What Makes an Antibody Fit a Helix-Hairpin-Helix Domain: Questions and Answers

The target is a helix-hairpin-helix domain-containing protein from Bacillota, and the binder is an antibody Fv made of two chains, VH and VL.

Target sequence: MTPPDESGPAAGAQGEPAEETAPPAPGDQAVEEEAASFRLDPNTASYEELQTLPGIGPVLAARIIEYRETMGKFRTIDDLLAVKGIGEKTLAKIRPYLVIKE
Starting binder: VH: QVQLLQSGAELVRPGASVTLSCKASGYDFTFHATHWVKQTPVRGLDWIGAFQVISDITASNQKVKGRAILTADKSSSTAYMELRSLTSEDSAVYYCTRQAFNGLLDVWGTGTTVTVSS VL: DVLMTQTPLSLPVSLGGQASISCRSSQSLLDSNGETKLEWYLQKPGQSPKLLIYKVSNRFSGVPDRFSGSGSGTDFTLKISRVETEDLGVYYCFQRLDGKRTFGGGTKLEIK

Computed backbone of the complex, before any changes:
Amino acid sequence: MTPPDESGPAAGAQGEPAEETAPPAPGDQAVEEEAASFRLDPNTASYEELQTLPGIGPVLAARIIEYRETMGKFRTIDDLLAVKGIGEKTLAKIRPYLVIKE
Amino acid sequence: QVQLLQSGAELVRPGASVTLSCKASGYDFTFHATHWVKQTPVRGLDWIGAFQVISDITASNQKVKGRAILTADKSSSTAYMELRSLTSEDSAVYYCTRQAFNGLLDVWGTGTTVTVSS
Amino acid sequence: DVLMTQTPLSLPVSLGGQASISCRSSQSLLDSNGETKLEWYLQKPGQSPKLLIYKVSNRFSGVPDRFSGSGSGTDFTLKISRVETEDLGVYYCFQRLDGKRTFGGGTKLEIK
């Protein structure tokens, strides 16, 4: 498969990290800071990272990747509307988790 | 293992059409775009285009627009390229290649030689 | 169109020696994300092309460390230390800035 540092999982690499600790005890401030620290750039996010977005499963994640790699990078978050299956409703859900980096 | 197996050599006359096939195995064909690349001794490698099964989107080099038709059959995991209105300039080896999720062309087919002869 | 110019066209080298291949683009390949999608491919005699280097300097899986890529902007170099017979073939640089795709013209590596 592809190299692990820039691609989806290698063939046969299906390990989820086992262990999850108890969730942190967030306040409103901590929740916003945590969300900001997890924001994804749709131009560089991996297949697995894209699937962490609400409403984005394997099919939509693949479509985002195929679009950006074939048609050119997203210039604004709204450009994601060009991806088949991403409408206004889906975009509104994922927008807080996205950033277009320079 | 991940493989792309291409159809055998083609000998065709000018003005005709030819369809080349590229059978994928060892991965989920619908999730990865298939690209086509032309190779001649003079110009080396030239990108032709790509077809995305998951989105049903085609991108192609402007030089072949309208003459190169890219399609796929999900049930047989096979990509196709039809070249129409062939001239001697189309004599080349044609490769299919897989786009990984990071955009790399990481697996290449075996190549198909097309000879356009009068 | 982004033009990719490789030099030299033919590069004779001694076994165990070093090879250096230049690739120049007609415009900067640095994208707005700070990435440079410049790749190197090797086509050995009678084989399909294979990916060697991506993002200027990253070796693809299975590529020996005697291959190294460098450069920025418009000027890029592939170096091969301790050349072996299995390294013979034609090397192509390749760019894919913003969905545009261009190969260089190729450099044939051969034994003196």

Residues are numbered sequentially along each chain as shown. The structures and the verdicts on binding all come from computation; nothing here has been measured, and whether any of these designs really binds is unknown.

The site on the target is mostly helical. Tyr47 and the stretch from Pro58 to Met71 offer a greasy patch (Tyr47, Pro58, Val59, Ala62, Ile65) beside acidic Glu66 and Glu69. Around it lie loops rich in positive charge: Lys73, Arg75, Lys84 and Lys101.

In the starting model, VH Phe31, Ile54 and Phe101 cover the greasy patch. VH Gln52 and Gln99 hydrogen-bond to Glu66, and the backbone of VH Ala33 does too. On the other chain, VL Arg96 forms a salt bridge with Glu69, VL Arg101 bonds to that residue's backbone, and VL Ser32 bonds to Lys73. Each mutant below is compared with the template, meaning the best design so far.

Suppose VH Phe101Tyr/Asn102Leu is chosen: would the binder hold the target more firmly? No, less firmly, by prediction, and the template stays. Tyr101 keeps Phe101's contacts with Tyr47 and Ile65 and adds a hydrogen bond to Tyr47's backbone, while Leu102 hardly meets Glu69. The pose shifts, however, and VH Phe31 leaves Pro58 and Val59. The lost greasy contact may outweigh the new bond; the two mutations cannot be separated.

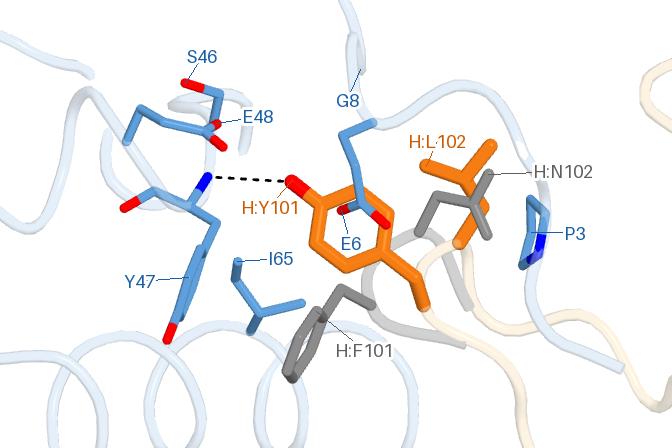
VH Phe101Tyr/Asn102Leu near target Tyr47 and Ile65, with old side chains gray, new ones orange and target residues blue. Only one of the repeated predictions is pictured each time, with dashes for its possible hydrogen bonds; only those that persist from model to model count as bonds in the text.

My supervisor asks me to check the VH Ala33Arg/VL Phe60Met version: is it a better binder than the template? No, it is predicted to be a much poorer one, and it is set aside. VH Ala33 sits against Glu66, bonding through its backbone; VL Phe60 has no steady contact with the target. The model finds no reliable placement for either new residue, so the contacts don't explain the result. A long arginine may simply be too large where alanine fits.

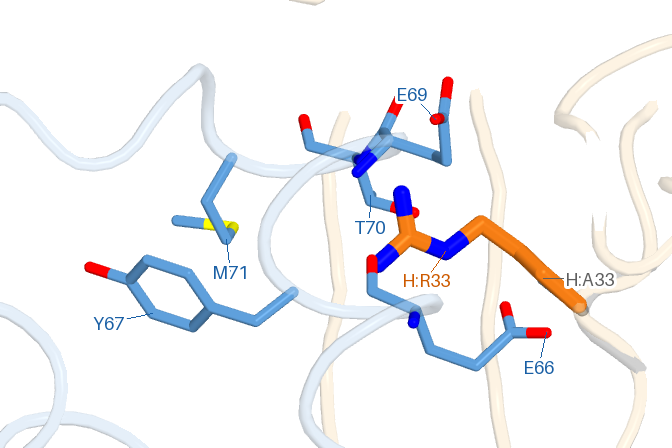
VH Ala33Arg laid onto the earlier pose, near target Glu66, Glu69 and Thr70.

Would you kindly tell me whether the VH Ile54Val variant binds more tightly or more loosely than the template? More loosely, the computation suggests, so the template is unchanged. Ile54 lies against Val59, Ala62, Arg63 and Glu66, and its backbone bonds to Arg63. Val54 keeps only that backbone bond. Valine is one carbon shorter, which probably leaves the greasy patch less well filled.

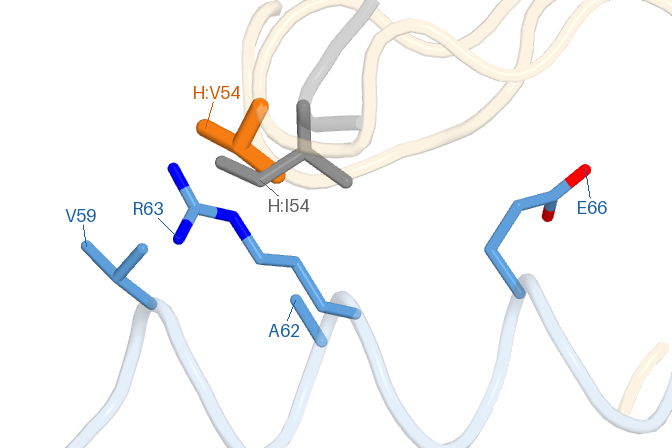
VH Ile54Val near target Val59, Ala62, Arg63 and Glu66.

If VH Ser55Glu is chosen, is the grip on the target firmer? No, it is expected to be weaker, and the template stays. Ser55 has only slight contact with Arg63 and Lys84. Glu55 reaches Arg63, Val83 and Lys84, bonding to Lys84's backbone. Acid among basic residues looks sensible, but the pose shifts, and VH Gln52 leaves Thr70 while VH Ile54 leaves Ala62. Those losses may cancel the gain.

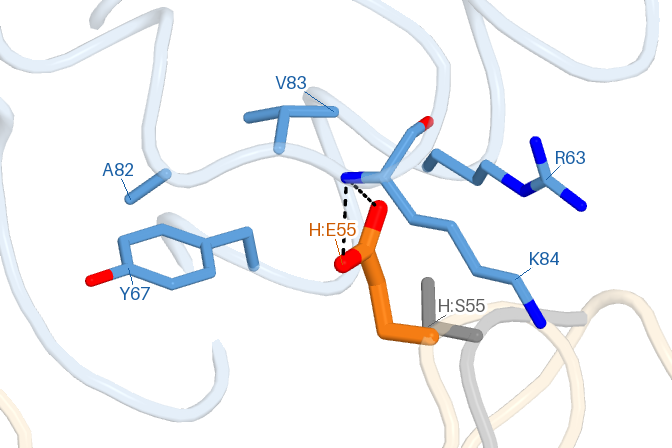
VH Ser55Glu near target Arg63, Val83 and Lys84.

Is the VH Gln52Leu version a better binder than the template? Yes, it is the better binder by prediction, and it becomes the new template. Gln52 hydrogen-bonds to Thr70 and to Glu66's backbone; Leu52 gives up both bonds but still rests on the same two residues. VH Ser55 now bonds to Glu66, although VH Gln99 loses its contacts with Glu66 and Glu69. Perhaps a greasy side chain pays less than glutamine to shed water here.

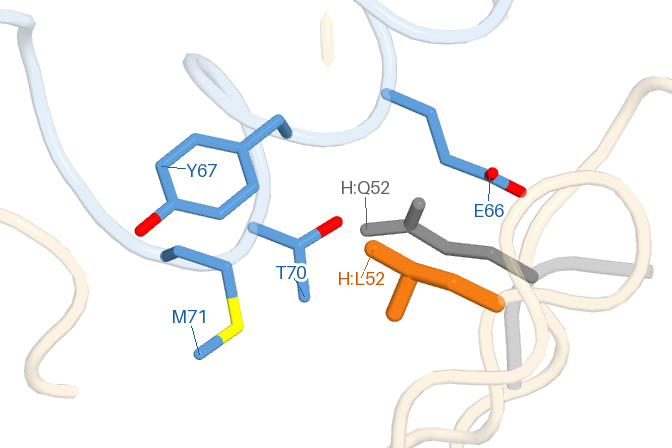
VH Gln52Leu near target Glu66, Tyr67, Thr70 and Met71.

Does the VH Asp28Thr/Leu52Gln mutant bind more tightly or more loosely than the template? More loosely, according to the model, so Leu52 is kept. Residue 28 has no steady contact before or after. Gln52 touches Glu66 but no longer Thr70, and VH Ser55 loses its bond to Glu66, though VH Gln99 regains its own. The result agrees with leucine suiting position 52, but the pairing leaves some doubt.

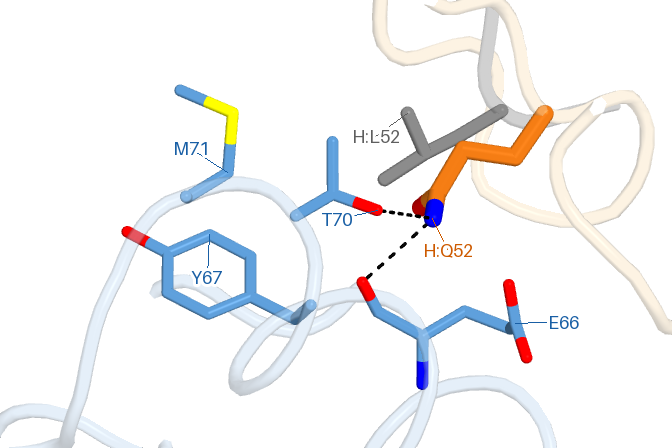
VH Leu52Gln near target Glu66, Tyr67, Thr70 and Met71.

Were VL Asn33Trp/Gly99Leu chosen, would the binder hold on better? No, less well, by prediction, and the template remains. Asn33 bonds to Lys73. Trp33 instead lies against Lys73 and Lys101 and bonds to Lys101's backbone, while Leu99 gains Met71. In exchange, VL Ser32 loses its bond to Lys73 and VH Ser55 its bond to Glu66. The added bulk may be displacing these polar contacts.

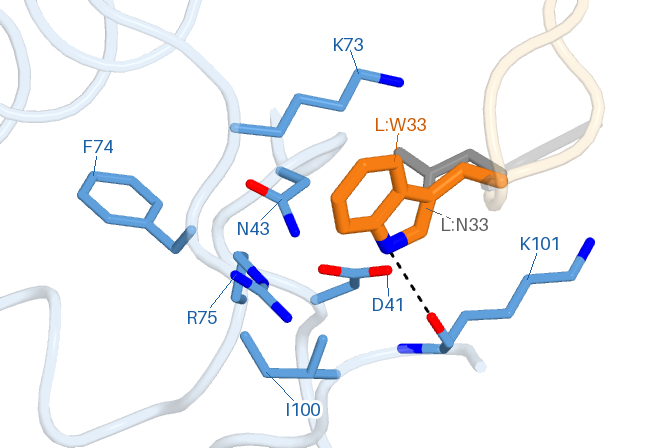
VL Asn33Trp, with the old binder laid onto the new pose, near target Asp41, Lys73 and Lys101.

With Leu52 now in place, is the VH Ser55Glu version a better binder than the template? No, it is a far poorer binder in the computed ranking, and Ser55 stays. Ser55 bonds to Glu66; Glu55 swaps that for contact with Arg63 and a bond to Lys84's backbone. The new contacts look favorable, so they don't explain so large a drop.

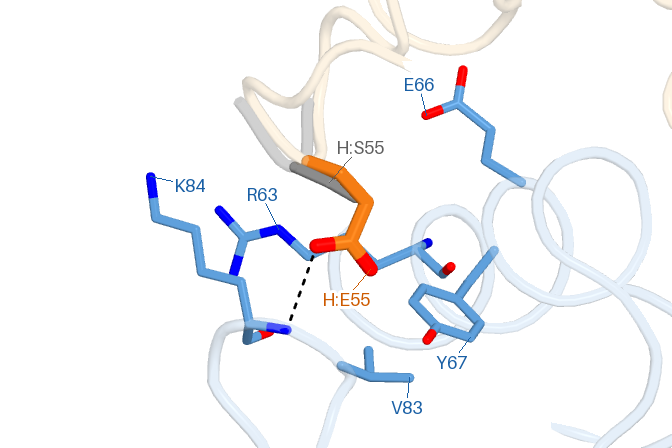
VH Ser55Glu near target Arg63, Glu66, Val83 and Lys84.

Might the VH Ile54Trp/VL Asn33Tyr variant bind more tightly or more loosely than the template? Neither; it is predicted to bind about as well, and the template is retained. Trp54 keeps Ile54's contacts with Val59 and Arg63. Tyr33 spreads over Asp41, Asn43, Thr44, Lys73 and Lys101, but VL Ser32 loses Lys73 and VL Asp98 loses its salt bridge with Arg75. Gains and losses may roughly balance.

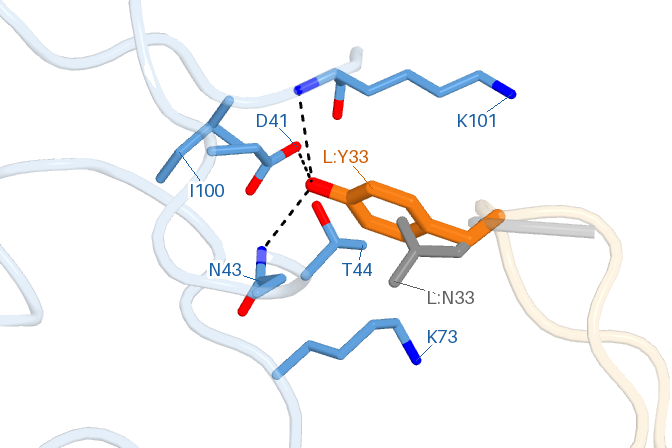
VL Asn33Tyr, with the old binder laid onto the new pose, near target Asp41, Asn43, Lys73 and Lys101.

Had VH Gly103Tyr been chosen, would the target be held more firmly? No, less firmly, the prediction says, and Gly103 stays. Glycine has only a passing contact with Glu69, whereas Tyr103 lies on Ile65, Glu66 and Glu69. Yet the pose shifts: VH Ala33 loses its backbone bond to Glu66, and VH Phe31 leaves Ala62. The large ring probably pushes neighbors out of place.

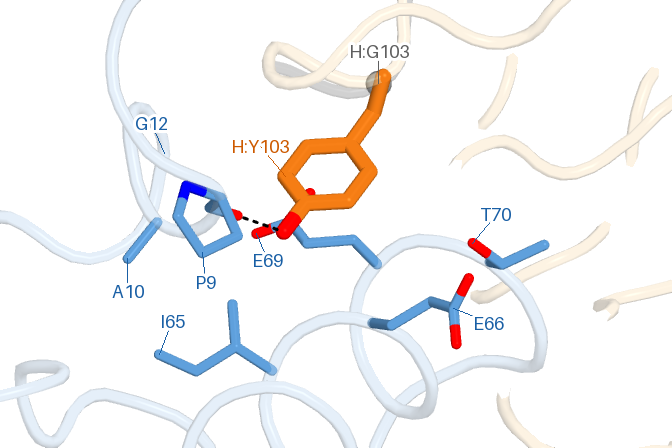
VH Gly103Tyr, with the old binder laid onto the new pose, near target Ile65, Glu66 and Glu69.

Is the VH Asp56Tyr version an improvement on the template? No, it is modelled as a poorer binder and is not carried forward. Both Asp56 and Tyr56 only graze Lys84, but the pose shifts and VH Ser55 loses its bond to Glu66. Removing a negative charge near a lysine may also cost something.

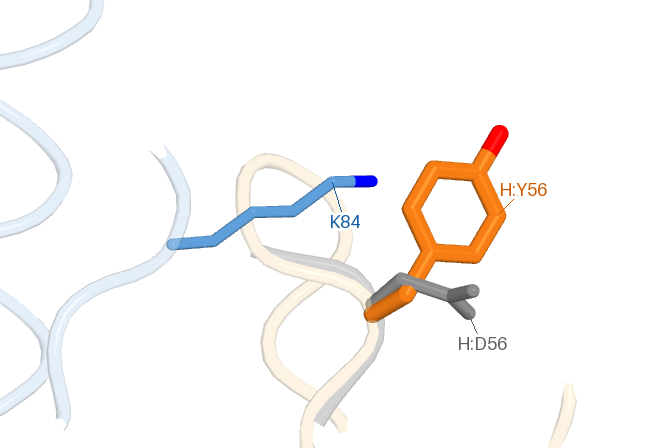
VH Asp56Tyr, with the old binder laid onto the new pose, near target Lys84.

Does the VH Ser55Glu/Ala100Asn mutant bind more tightly or more loosely than the template? More tightly, by prediction, and it becomes the new template. Glu55 again meets Arg63 and bonds to Lys84's backbone, now also touching Val83. Asn100 only skims Glu66, where Ala100 has no steady contact. VH Gln99 regains Glu66 and Glu69. Since Ser55Glu alone fares worse, the benefit seems to depend on the pair, and Ala100Asn is never tested by itself.

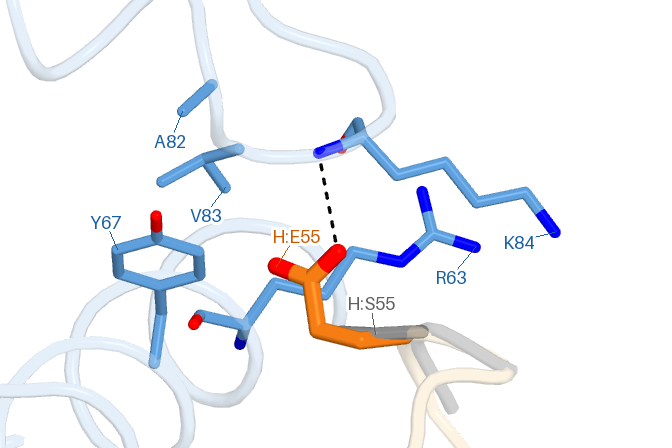
VH Ser55Glu, with the old binder laid onto the new pose, near target Arg63, Val83 and Lys84.

Would choosing VH Leu52Phe make the binder hold on more firmly? No, far less firmly in the computed ranking, so Leu52 stays. Leucine rests on Glu66 and Thr70; for phenylalanine the model gives no dependable pose. The ring may be too bulky for the space leucine fills.

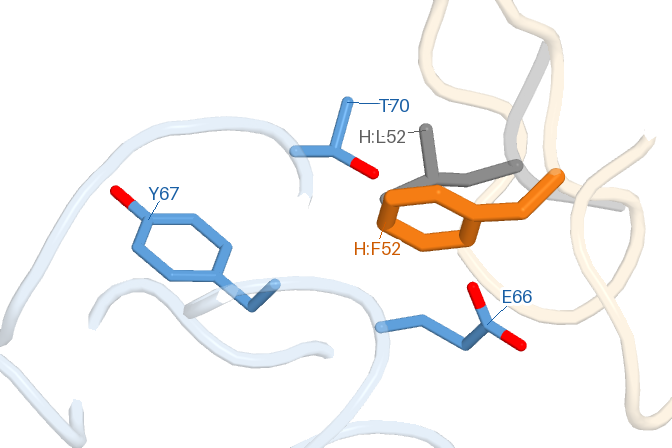
VH Leu52Phe near target Glu66, Tyr67 and Thr70.

Is the VH Leu52Gln/Ile54Val version better than the template? No, it is expected to be much poorer, and the template stands. Gln52 gains hydrogen bonds to Thr70 and to Glu66's backbone, but Val54 loses Val59, and VH Phe31 leaves Pro58. Extra polar bonds apparently do not make up for lost greasy contact, though the shares of the two mutations are unknown.

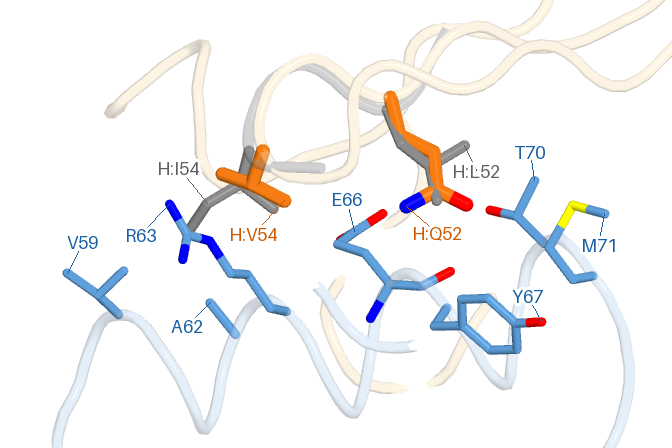
VH Leu52Gln/Ile54Val near target Val59, Arg63, Glu66 and Thr70.

Can you tell me whether the VL Arg101Tyr variant binds more tightly or more loosely than the template? Much more loosely, the model predicts, and Arg101 is kept. Its side chain bonds to the backbones of Glu69 and Thr70 and rests on Thr70. Tyr101 has no trustworthy pose. Tyrosine lacks arginine's positive charge, which probably matters beside acidic Glu69.

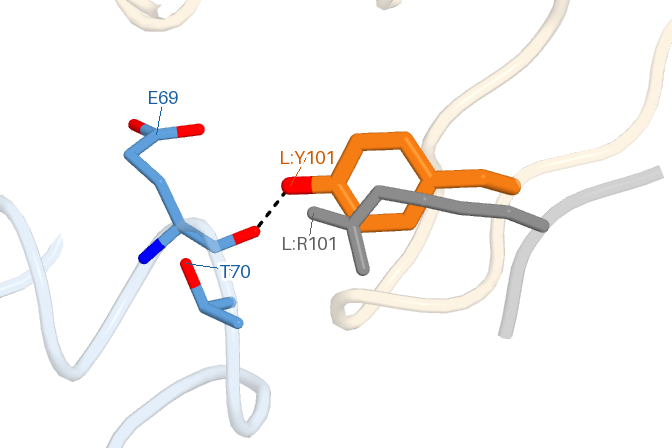
VL Arg101Tyr near target Glu69 and Thr70.

If VH Phe31Ser/VL Ser32Asp is chosen, does the binder grip better? No, far worse, by prediction, and neither mutation is kept. Phe31 covers Pro58, Val59 and Ala62; Ser31 only brushes Glu66. VL Asp32 does turn a hydrogen bond with Lys73 into a salt bridge, but the pose shifts and VH Ile54 loses Val59. Small, polar serine is a likely cause, though not an isolated one.

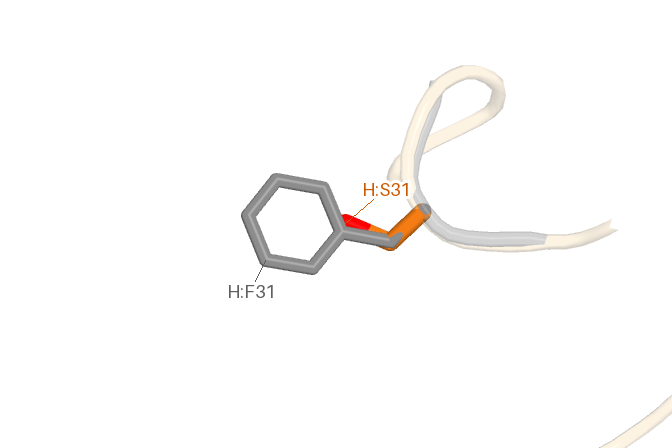
VH Phe31Ser, with the old binder laid onto the new pose and no target residue close enough to be drawn.

Is the VH His32Phe/Leu52Asp version a better binder than the template? No, a far poorer one as computed, and the template holds. His32 has slight contact with Glu66, and Leu52 rests on Glu66 and Thr70. Neither replacement has a pose that can be relied on. Aspartate would place negative charge near Glu66, a plausible source of repulsion.

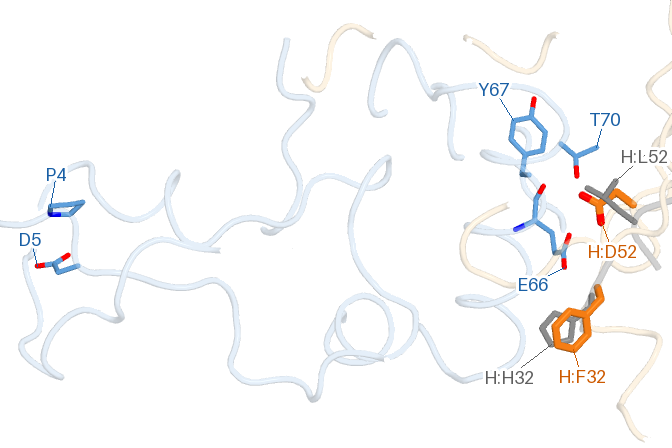
VH His32Phe/Leu52Asp near target Glu66, Tyr67 and Thr70.

Does the VL Asn33Gln mutant bind more tightly or more loosely than the template? More tightly, by prediction, and it becomes the template. Asn33 bonds to Asp41 and Lys73. Gln33 keeps both and adds Asn43 and Lys101's backbone. VL Asp31 and Glu35 also form salt bridges with Lys73, while VL Ser32 lets go of it. Glutamine's extra length probably helps it reach more polar partners.

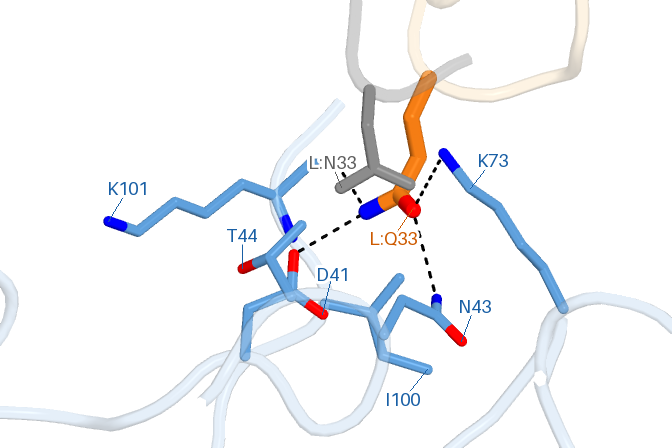
VL Asn33Gln near target Asp41, Asn43, Lys73 and Lys101.

This last template is the best design overall, and it is predicted to bind far better than the start. It carries VH Gln52Leu, Ser55Glu and Ala100Asn, and VL Asn33Gln.

Final binder: VH: QVQLLQSGAELVRPGASVTLSCKASGYDFTFHATHWVKQTPVRGLDWIGAFLVIEDITASNQKVKGRAILTADKSSSTAYMELRSLTSEDSAVYYCTRQNFNGLLDVWGTGTTVTVSS VL: DVLMTQTPLSLPVSLGGQASISCRSSQSLLDSQGETKLEWYLQKPGQSPKLLIYKVSNRFSGVPDRFSGSGSGTDFTLKISRVETEDLGVYYCFQRLDGKRTFGGGTKLEIK

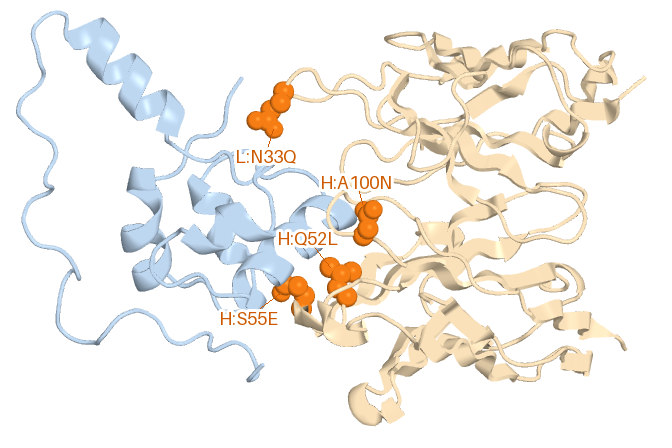
The whole final complex, with the target pale blue, the binder pale orange, and the side chains that differ from the start as orange spheres.

What does this target want from a binder? On the greasy patch, the predictions favor VH Phe31, Ile54 and Phe101. Valine at 54 fares worse even alone, whereas tryptophan, tested only with a VL change, brings no gain. At VH 52, beside Glu66 and Thr70, they favor leucine: glutamine ranks lower, phenylalanine far lower, and aspartate also far lower, though only in a pair.

Near Arg63 and Lys84, glutamate at VH 55 is favored only together with Asn100, and Asp56 is better left alone. For acidic Glu69, the model relies on positive charge from VL Arg96 and Arg101. Around Lys73 and Lys101, a flexible polar side chain at VL 33 does best: glutamine beats asparagine, while the aromatic residues, tried only in pairs, bring no gain.

What is best avoided is bulk at VH Gly103 and probably at VH Ala33, and negative charge facing Glu66. A final caution is that a new contact is no guarantee: several mutants gain one and still rank lower, often because the pose shifts and older contacts are lost.